The target is the ComEA family DNA-binding protein from Echinimonas agarilytica.

Target sequence: MSQPTIAAEPAPSETSVITNKVNINMANAEVIADLLYGIGLKKAEAIVNYRDAHGDFTSIDQLTEVKGVGSALVERNRNFIEI

Starting minibinder: SSPEEELDYRDRLQEAAEETGLRYLREAMRAIVDLSRLSDRQVRRIAARVLARVARDDPELRRYIRRQSRASILDFVRGAVLRVIAYLIAEAAQ

This is the structural model for those sequences.
């Protein structure tokens, strides 16, 4: 069957733009690696290790303090991360 | 192996994948805003993780898994993961 072209038009609730956000302070390394983009398990472990050593992230931009996590990677994932 | 043995391994794999998926997803729910919004890509990555854990923890299932095509076995485990996702969504609605 062809892809349905009829959009369900329901009025988007505020939640229609909320999709697969991951709480970066609660997620373990496997969840970070599996659900975010361009982050392998080693980099996800680095994120968790940073958090364990320095305390919870207080902003998404703070992720750039993790070795191997640059601003381009953070921007790619910004819409899928919550603090 | 015989058709009966293949069905038995498939049943065992499904049970192991569902149990492993349930443990993964219950822990992940502490960090995921909405299970119903997982993308196909995300579900496939979870299925790959579940498959890897099952194969790590059960040498007999590992041998069975290695005899299968990667795409076929991953799709089978993806089905199990989707069932667990549906179960957890229904449970949360209680």
């Amino acid at each position: 069957m062809s892809q349905p072209t009829i959009a369900a038009e329901p009025a988007p609730s505020e939640t229609s733009v909320i999709t697969n956000k991951v709480n970066i302070n609660m997620a373990n390394a496997e969840v970070i690696a599996d659900l975010l983009y361009g982050i392998g398990l080693k980099k996800a472990e680095a994120i968790v290790n940073y958090r364990d050593a320095h305390g919870d992230f207080t902003s998404i931009d703070q992720l750039t303090e993790v070795k191997g996590v640059g601003s381009a990677l953070v921007e790619r994932n910004r819409n899928f991360i919550e603090i | 192996s015989s058709p009966e043995e293949e069905l038995d391994y498939r049943d065992r794999l499904q049970e192991a994948a569902e149990e492993t998926g349930l443990r993964y997803l219950r822990e992940a729910m502490r960090a995921i805003v909405d299970l119903s919004r997982l993308s196909d890509r995300q579900v496939r990555r979870i299925a790959a993780r579940v498959l890897a854990r099952v194969a790590r923890d059960d040498p007999e299932l590992r041998r069975y898994i290695r005899r299968q095509s990667r795409a076929s076995i991953l799709d089978f485990v993806r089905g199990a993961v989707l069932r667990v996702i549906a179960y957890l969504i229904a449970e949360a609605a209680q």

All structures and outcomes here are model predictions, not experimental results.

The first trial puts glycine in place of Ile32 and glutamate in place of Arg37, both in a binder loop. Ile32 rests on target Leu35, while Arg37 lies against target Thr19 and Asn20 and hydrogen-bonds to the Ile18 backbone. Predicted affinity is higher, and this design becomes the incumbent. Gly32 grazes target Lys21, Glu37 makes a backbone hydrogen bond to target Asn20, and binder Tyr24 now packs against target Glu30, Val31 and Asp34. Glycine may let the adjoining helix settle closer, though either swap could be responsible.

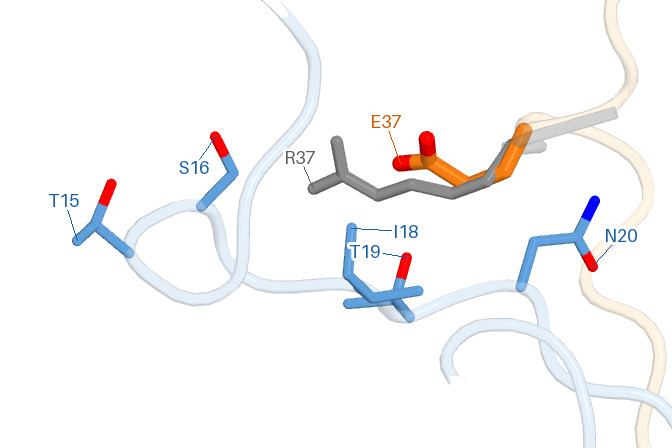
Glutamate (orange) in place of Arg37 (gray), with target residues including Ile18, Thr19 and Asn20 in blue. The close-ups each come from a single predicted structure, whose polar contacts are dashed; only those that persist from model to model count as bonds in the text.

Next come tryptophan in place of Tyr24, on the binder's first helix, and aspartate in place of Glu37. Besides its packing, Tyr24 hydrogen-bonds to target Asp34; Glu37 touches target Asn20. The variant is predicted to bind far worse. It has no reliable pose, but the larger ring may fit poorly where tyrosine sat.

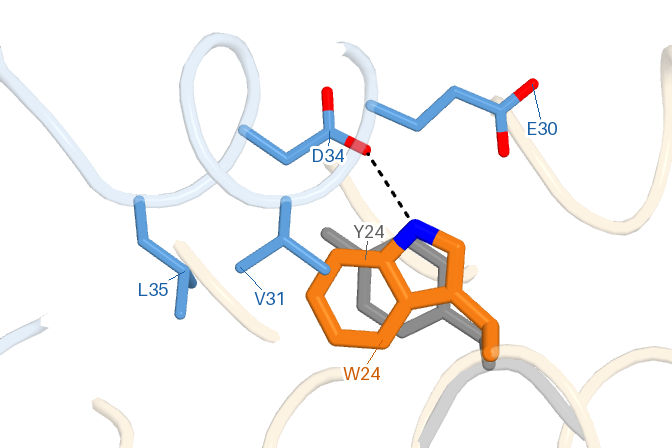
Tryptophan in place of Tyr24, near target Glu30, Val31, Asp34 and Leu35.

The third trial has methionine in place of Glu37, which touches target Asn20, and lysine in place of Arg41, a second-helix residue resting on target Tyr37. It is predicted to bind better, so both swaps join the incumbent. Met37 lies along target Ile18, Thr19 and Asn20, while Lys41 makes no lasting contact. Binder Arg45 shifts a hydrogen bond from the backbone of target Ala33 to that of Leu36. Methionine's flexible, nonpolar chain plausibly suits the target loop, but its effect is not isolated.

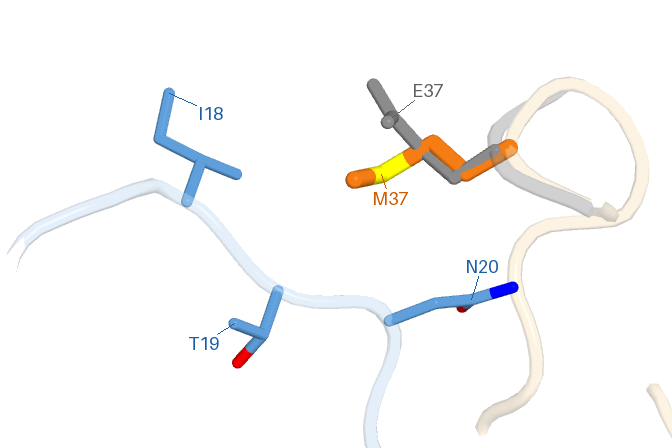
Methionine in place of Glu37, beside target Ile18, Thr19 and Asn20.

Isoleucine in place of Leu38 is paired with methionine in place of Arg45. Leu38 reaches target Leu35 from the loop, and Arg45, on the second helix, hydrogen-bonds to the target backbone at Asp34 and Leu36. Predicted affinity is far lower. No dependable pose emerges, though methionine's inability to donate those hydrogen bonds is a likely factor.

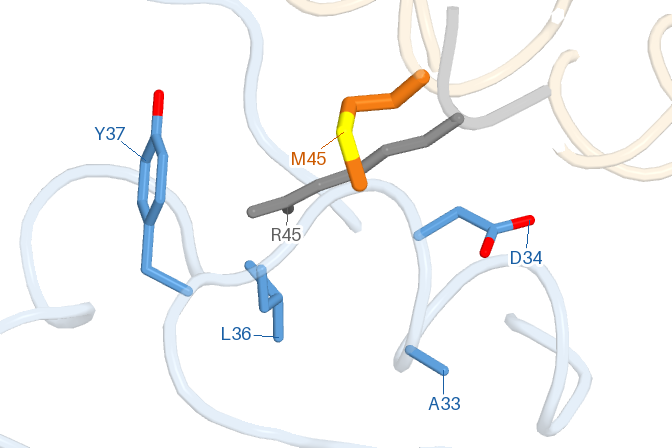
Methionine in place of Arg45, with target Ala33, Asp34, Leu36 and Tyr37.

The fifth trial uses serine in place of Glu27, a first-helix residue that grazes target Asn28, and valine in place of Arg45, which bonds to the target backbone. The pair is predicted to bind much worse. Ser27 makes only faint contact, and Val45 touches target Asp34 without hydrogen bonding. Binder Leu38, Gln42 and Ile46 lose interactions with target Leu35, suggesting that arginine helps seat its neighbors.

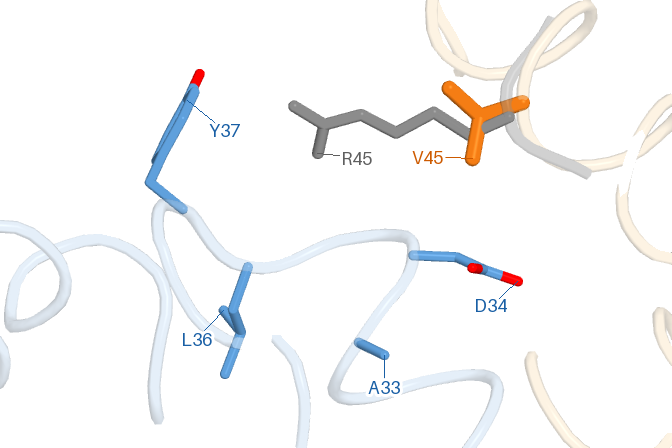
Valine in place of Arg45, near target Ala33, Asp34, Leu36 and Tyr37.

In the loop, lysine in place of Gly32 accompanies serine in place of Met37. Gly32 skims target Asn20 and Lys21, and Met37 covers target Ile18 through Asn20. Predicted affinity is much lower than the incumbent's. Lys32 gains packing against target Asn23 and Met26, but Ser37 reaches only target Asn20. Losing methionine's reach or glycine's flexibility may outweigh the gain.

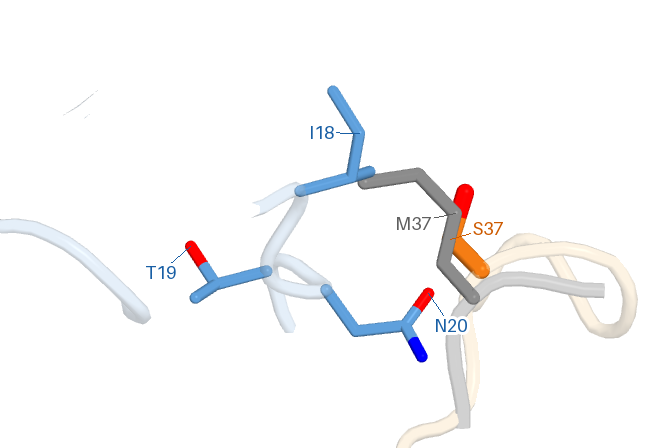
Serine in place of Met37, beside target Ile18, Thr19 and Asn20.

The seventh trial puts glutamine in place of Glu27, which brushes target Asn28, and isoleucine in place of Val33, a loop residue against target Leu35. This design is predicted to bind worse. Gln27 stays peripheral, while Ile33 adds contact with target Asn20 and Val22. Binder Gln42 and Arg45 lose hydrogen bonds to target Leu35 and Leu36, respectively, and binder Ile46 loses its packing, so the extra bulk may displace the second helix.

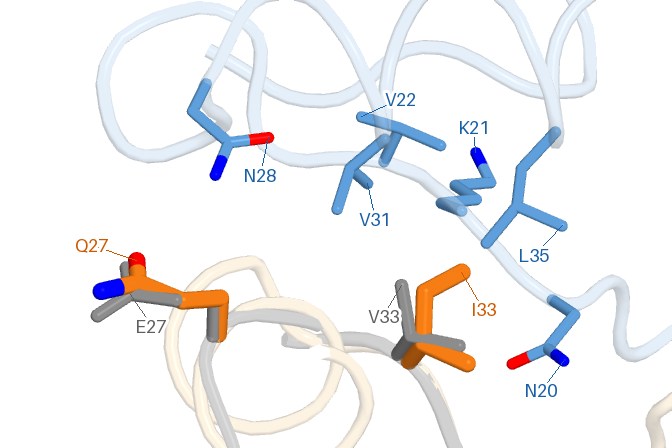
Isoleucine in place of Val33 and glutamine in place of Glu27, with target Asn20, Val22, Asn28 and Leu35.

Isoleucine in place of Glu27 then comes with histidine in place of Ala31. Glu27 hardly reaches target Asn28, whereas Ala31, ending the first helix, nestles against target Met26 and Ala27 and bonds backbone to backbone with Asn23. Predicted affinity is far lower. The pose is uncertain, but histidine may be too large for alanine's niche.

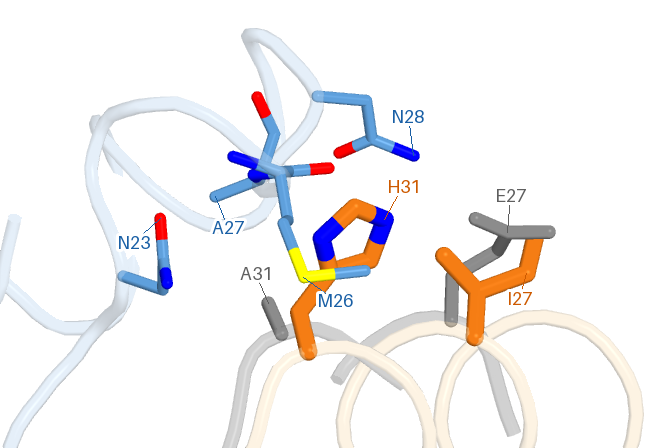
Histidine in place of Ala31 and isoleucine in place of Glu27, overlaid on the incumbent's pose near target Asn23, Met26, Ala27 and Asn28.

The ninth trial has leucine in place of Tyr24, which hydrogen-bonds to target Asp34, and arginine in place of Gln42, which touches target Leu35 and bonds to its backbone. The result is predicted to bind far worse and cannot be placed with confidence. Leucine lacks tyrosine's hydroxyl, and arginine may be too long to reproduce glutamine's bond.

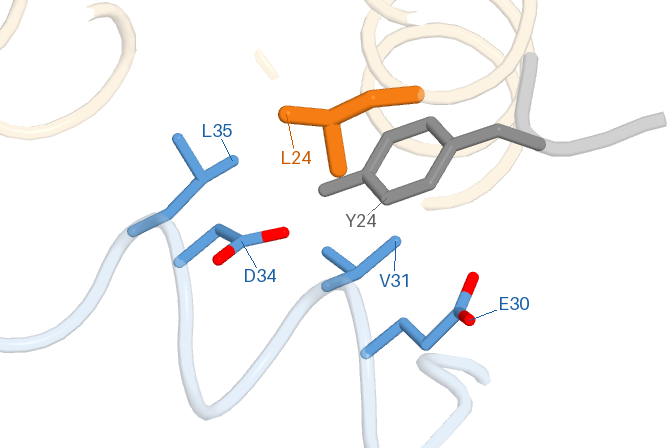
Leucine in place of Tyr24, with target Glu30, Val31, Asp34 and Leu35.

Next are lysine in place of Met37, which spans target Ile18 through Asn20, and valine in place of Ile46, which meets target Leu35 from the second helix. Predicted affinity is much lower. Lys37 retains only target Asn20, and Val46 scarcely reaches target Leu35. Thinner nonpolar packing at either site could explain the loss.

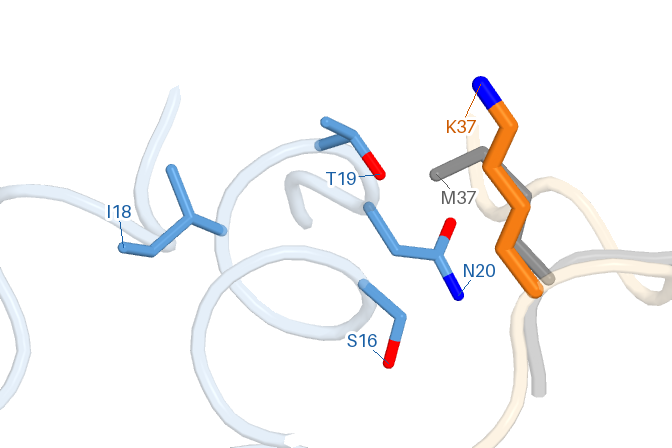
Lysine in place of Met37, near target Ser16, Ile18, Thr19 and Asn20.

The eleventh trial places lysine in place of Tyr24, which covers target Glu30, Val31 and Asp34, and glutamate in place of Val33, which touches target Leu35. The variant is predicted to bind far worse, with no trustworthy pose. Although lysine might complement the acidic residues, burying charges against target Val31 and Leu35 is probably costly.

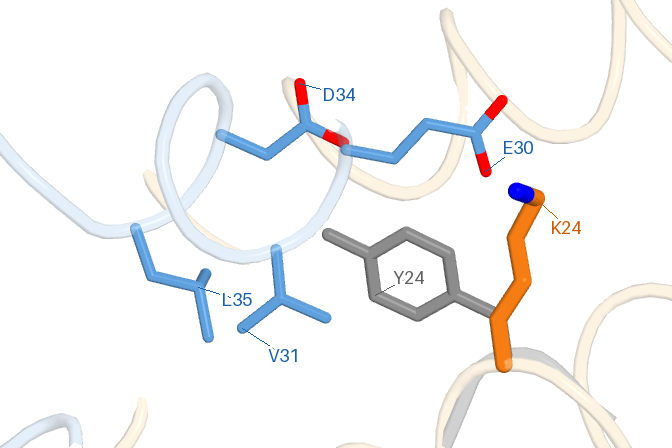
Lysine in place of Tyr24, overlaid on the incumbent's pose beside target Glu30, Val31, Asp34 and Leu35.

Tryptophan in place of Tyr24 returns, now with isoleucine in place of Leu38. Tyr24 lies across target Glu30, Val31 and Asp34, and Leu38 against target Leu35. Predicted affinity is far lower, and the pose is unresolved. Both swaps preserve nonpolar character, so shape may matter here, though neither is tested alone.

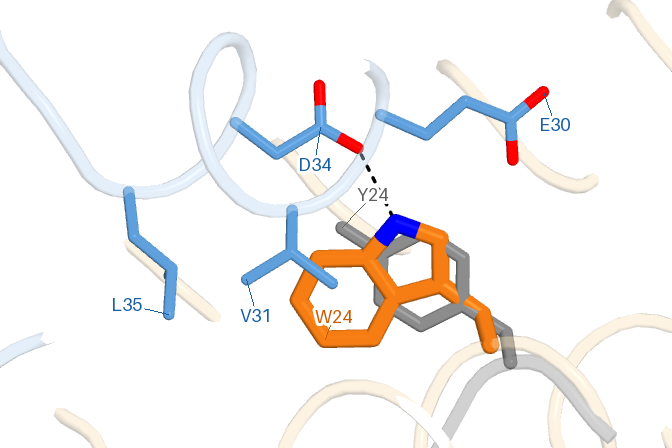
Tryptophan in place of Tyr24, with target Glu30, Val31, Asp34 and Leu35.

On the second helix, the thirteenth trial has lysine in place of Arg49 and isoleucine in place of Arg53. Arg49 forms a salt bridge with target Asp34 and touches target Glu30 and Leu41; Arg53 pairs with target Glu30. The design is predicted to bind much worse. No clear pose results, but weaker charge pairing is a reasonable inference, since isoleucine is neutral and lysine offers fewer hydrogen-bond donors.

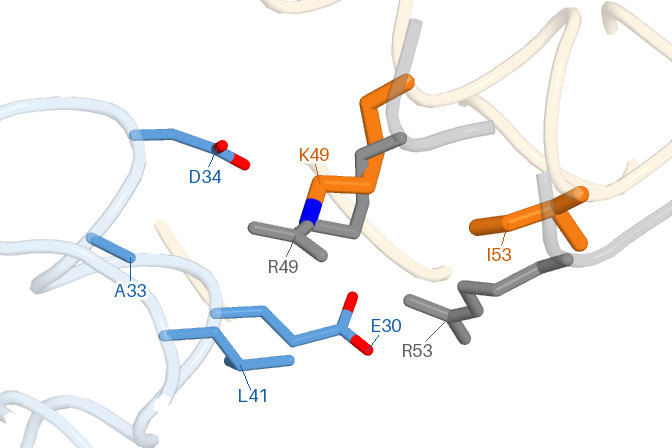
Lysine in place of Arg49 and isoleucine in place of Arg53, near target Glu30, Asp34 and Leu41.

Leucine in place of Gln42 is combined with isoleucine in place of Arg45. Between them, the old residues hydrogen-bond to the target backbone from Asp34 through Leu36. Predicted affinity is far lower. The binder has no settled placement, perhaps because neither new side chain can satisfy those backbone groups.

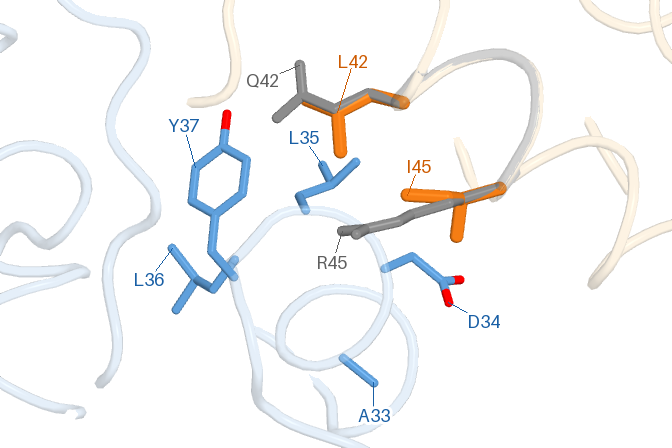
Isoleucine in place of Arg45 and leucine in place of Gln42, overlaid on the incumbent's pose along target Ala33 through Tyr37.

The fifteenth trial puts leucine in place of Ala28 and isoleucine in place of the binder's own Asp34. Ala28 grazes target Val31 and Leu35 from the first helix, and binder Asp34, in the loop, makes a backbone hydrogen bond to target Asn20. The pair is predicted to bind far worse. Ile34 keeps that bond, and Leu28 presses against target Val31 and Leu35. Binder Tyr24 and Glu27 gain hydrogen bonds, but Tyr24, Leu38 and Arg45 lose existing contacts, possibly through crowding.

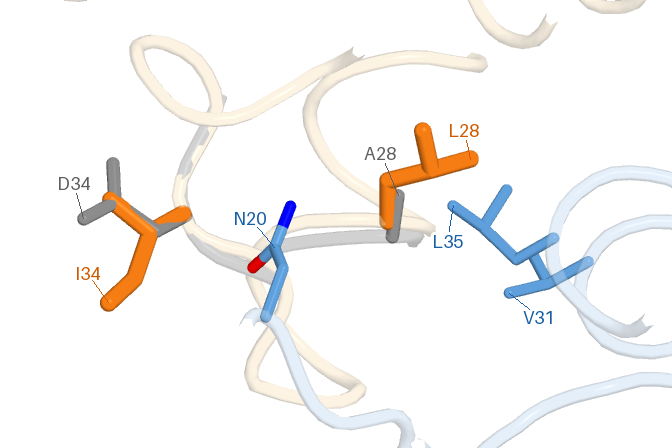
Leucine in place of Ala28 and isoleucine in place of binder Asp34, with target Asn20, Val31 and Leu35.

Alanine in place of Arg30 follows, with glutamine in place of Ala31. From the first helix, Arg30 hydrogen-bonds to the backbone of target Met26, and Ala31 fits against target Met26 and Ala27. Predicted affinity is much lower. Without a reliable pose, the lost bond and the added bulk are both candidate causes.

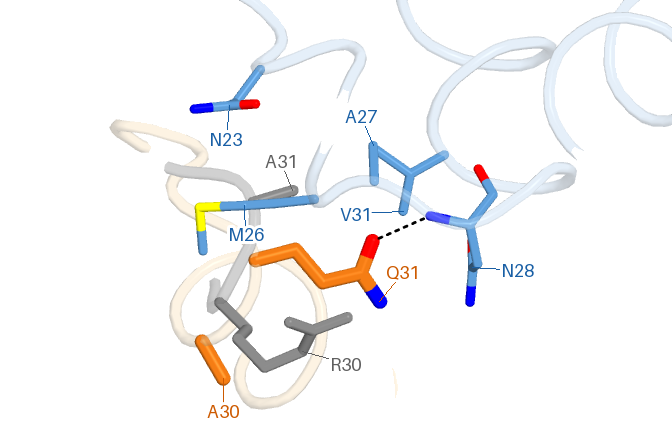
Glutamine in place of Ala31 and alanine in place of Arg30, near target Asn23, Met26 and Ala27.

The seventeenth trial has alanine in place of Tyr24, which covers target Glu30, Val31 and Asp34, and leucine in place of binder Asp34, which bonds to target Asn20. The variant is predicted to bind far worse. Leu34 preserves the backbone bond, but Ala24 only brushes target Val31, and binder Leu38 and Ile46 slip off target Leu35. The tyrosine ring may help position the wider interface.

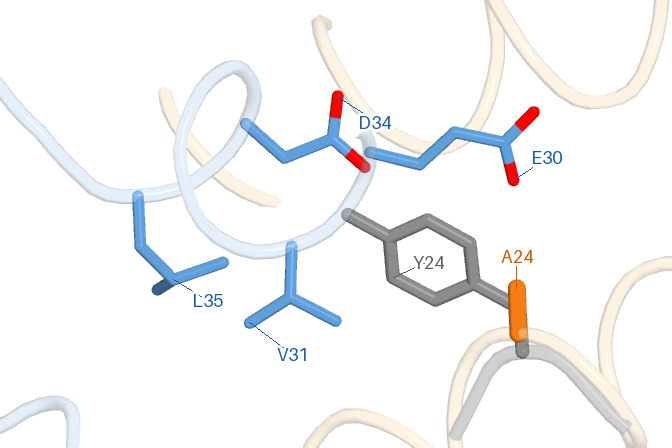
Alanine in place of Tyr24, beside target Glu30, Val31, Asp34 and Leu35.

The best design is the incumbent from the third trial, with glycine in place of Ile32, methionine in place of Arg37 and lysine in place of Arg41. Its predicted affinity is far higher than the starting design's, and its interface is modelled with confidence.

Final sequence: SSPEEELDYRDRLQEAAEETGLRYLREAMRAGVDLSMLSDKQVRRIAARVLARVARDDPELRRYIRRQSRASILDFVRGAVLRVIAYLIAEAAQ

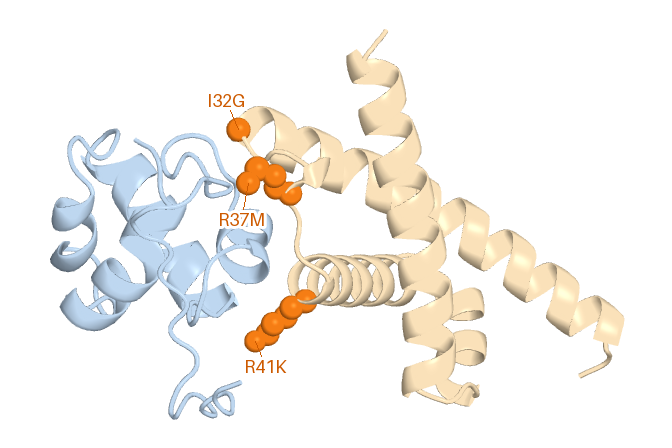
The final complex, with the target pale blue, the binder pale orange and side chains that differ from the start as orange spheres.

For this target, the predictions favor nonpolar packing around its Leu35, supplied by binder Val33, Leu38 and Ile46, with binder Tyr24 covering target Val31 and hydrogen-bonding to target Asp34. They also favor a polar border: binder Gln42, Arg45 and Arg30 donate hydrogen bonds to the target backbone, while binder Arg49 and Arg53 pair with target Asp34 and Glu30. Small residues are preferred at binder positions 28, 31 and 32, and methionine at 37 along the target loop.

Because swaps come in pairs, these single-position preferences are inferences. The predictions argue against replacing the tyrosine, enlarging the small residues, trading the hydrogen-bond donors for nonpolar side chains, or gaining new contacts at the expense of those around target Leu35.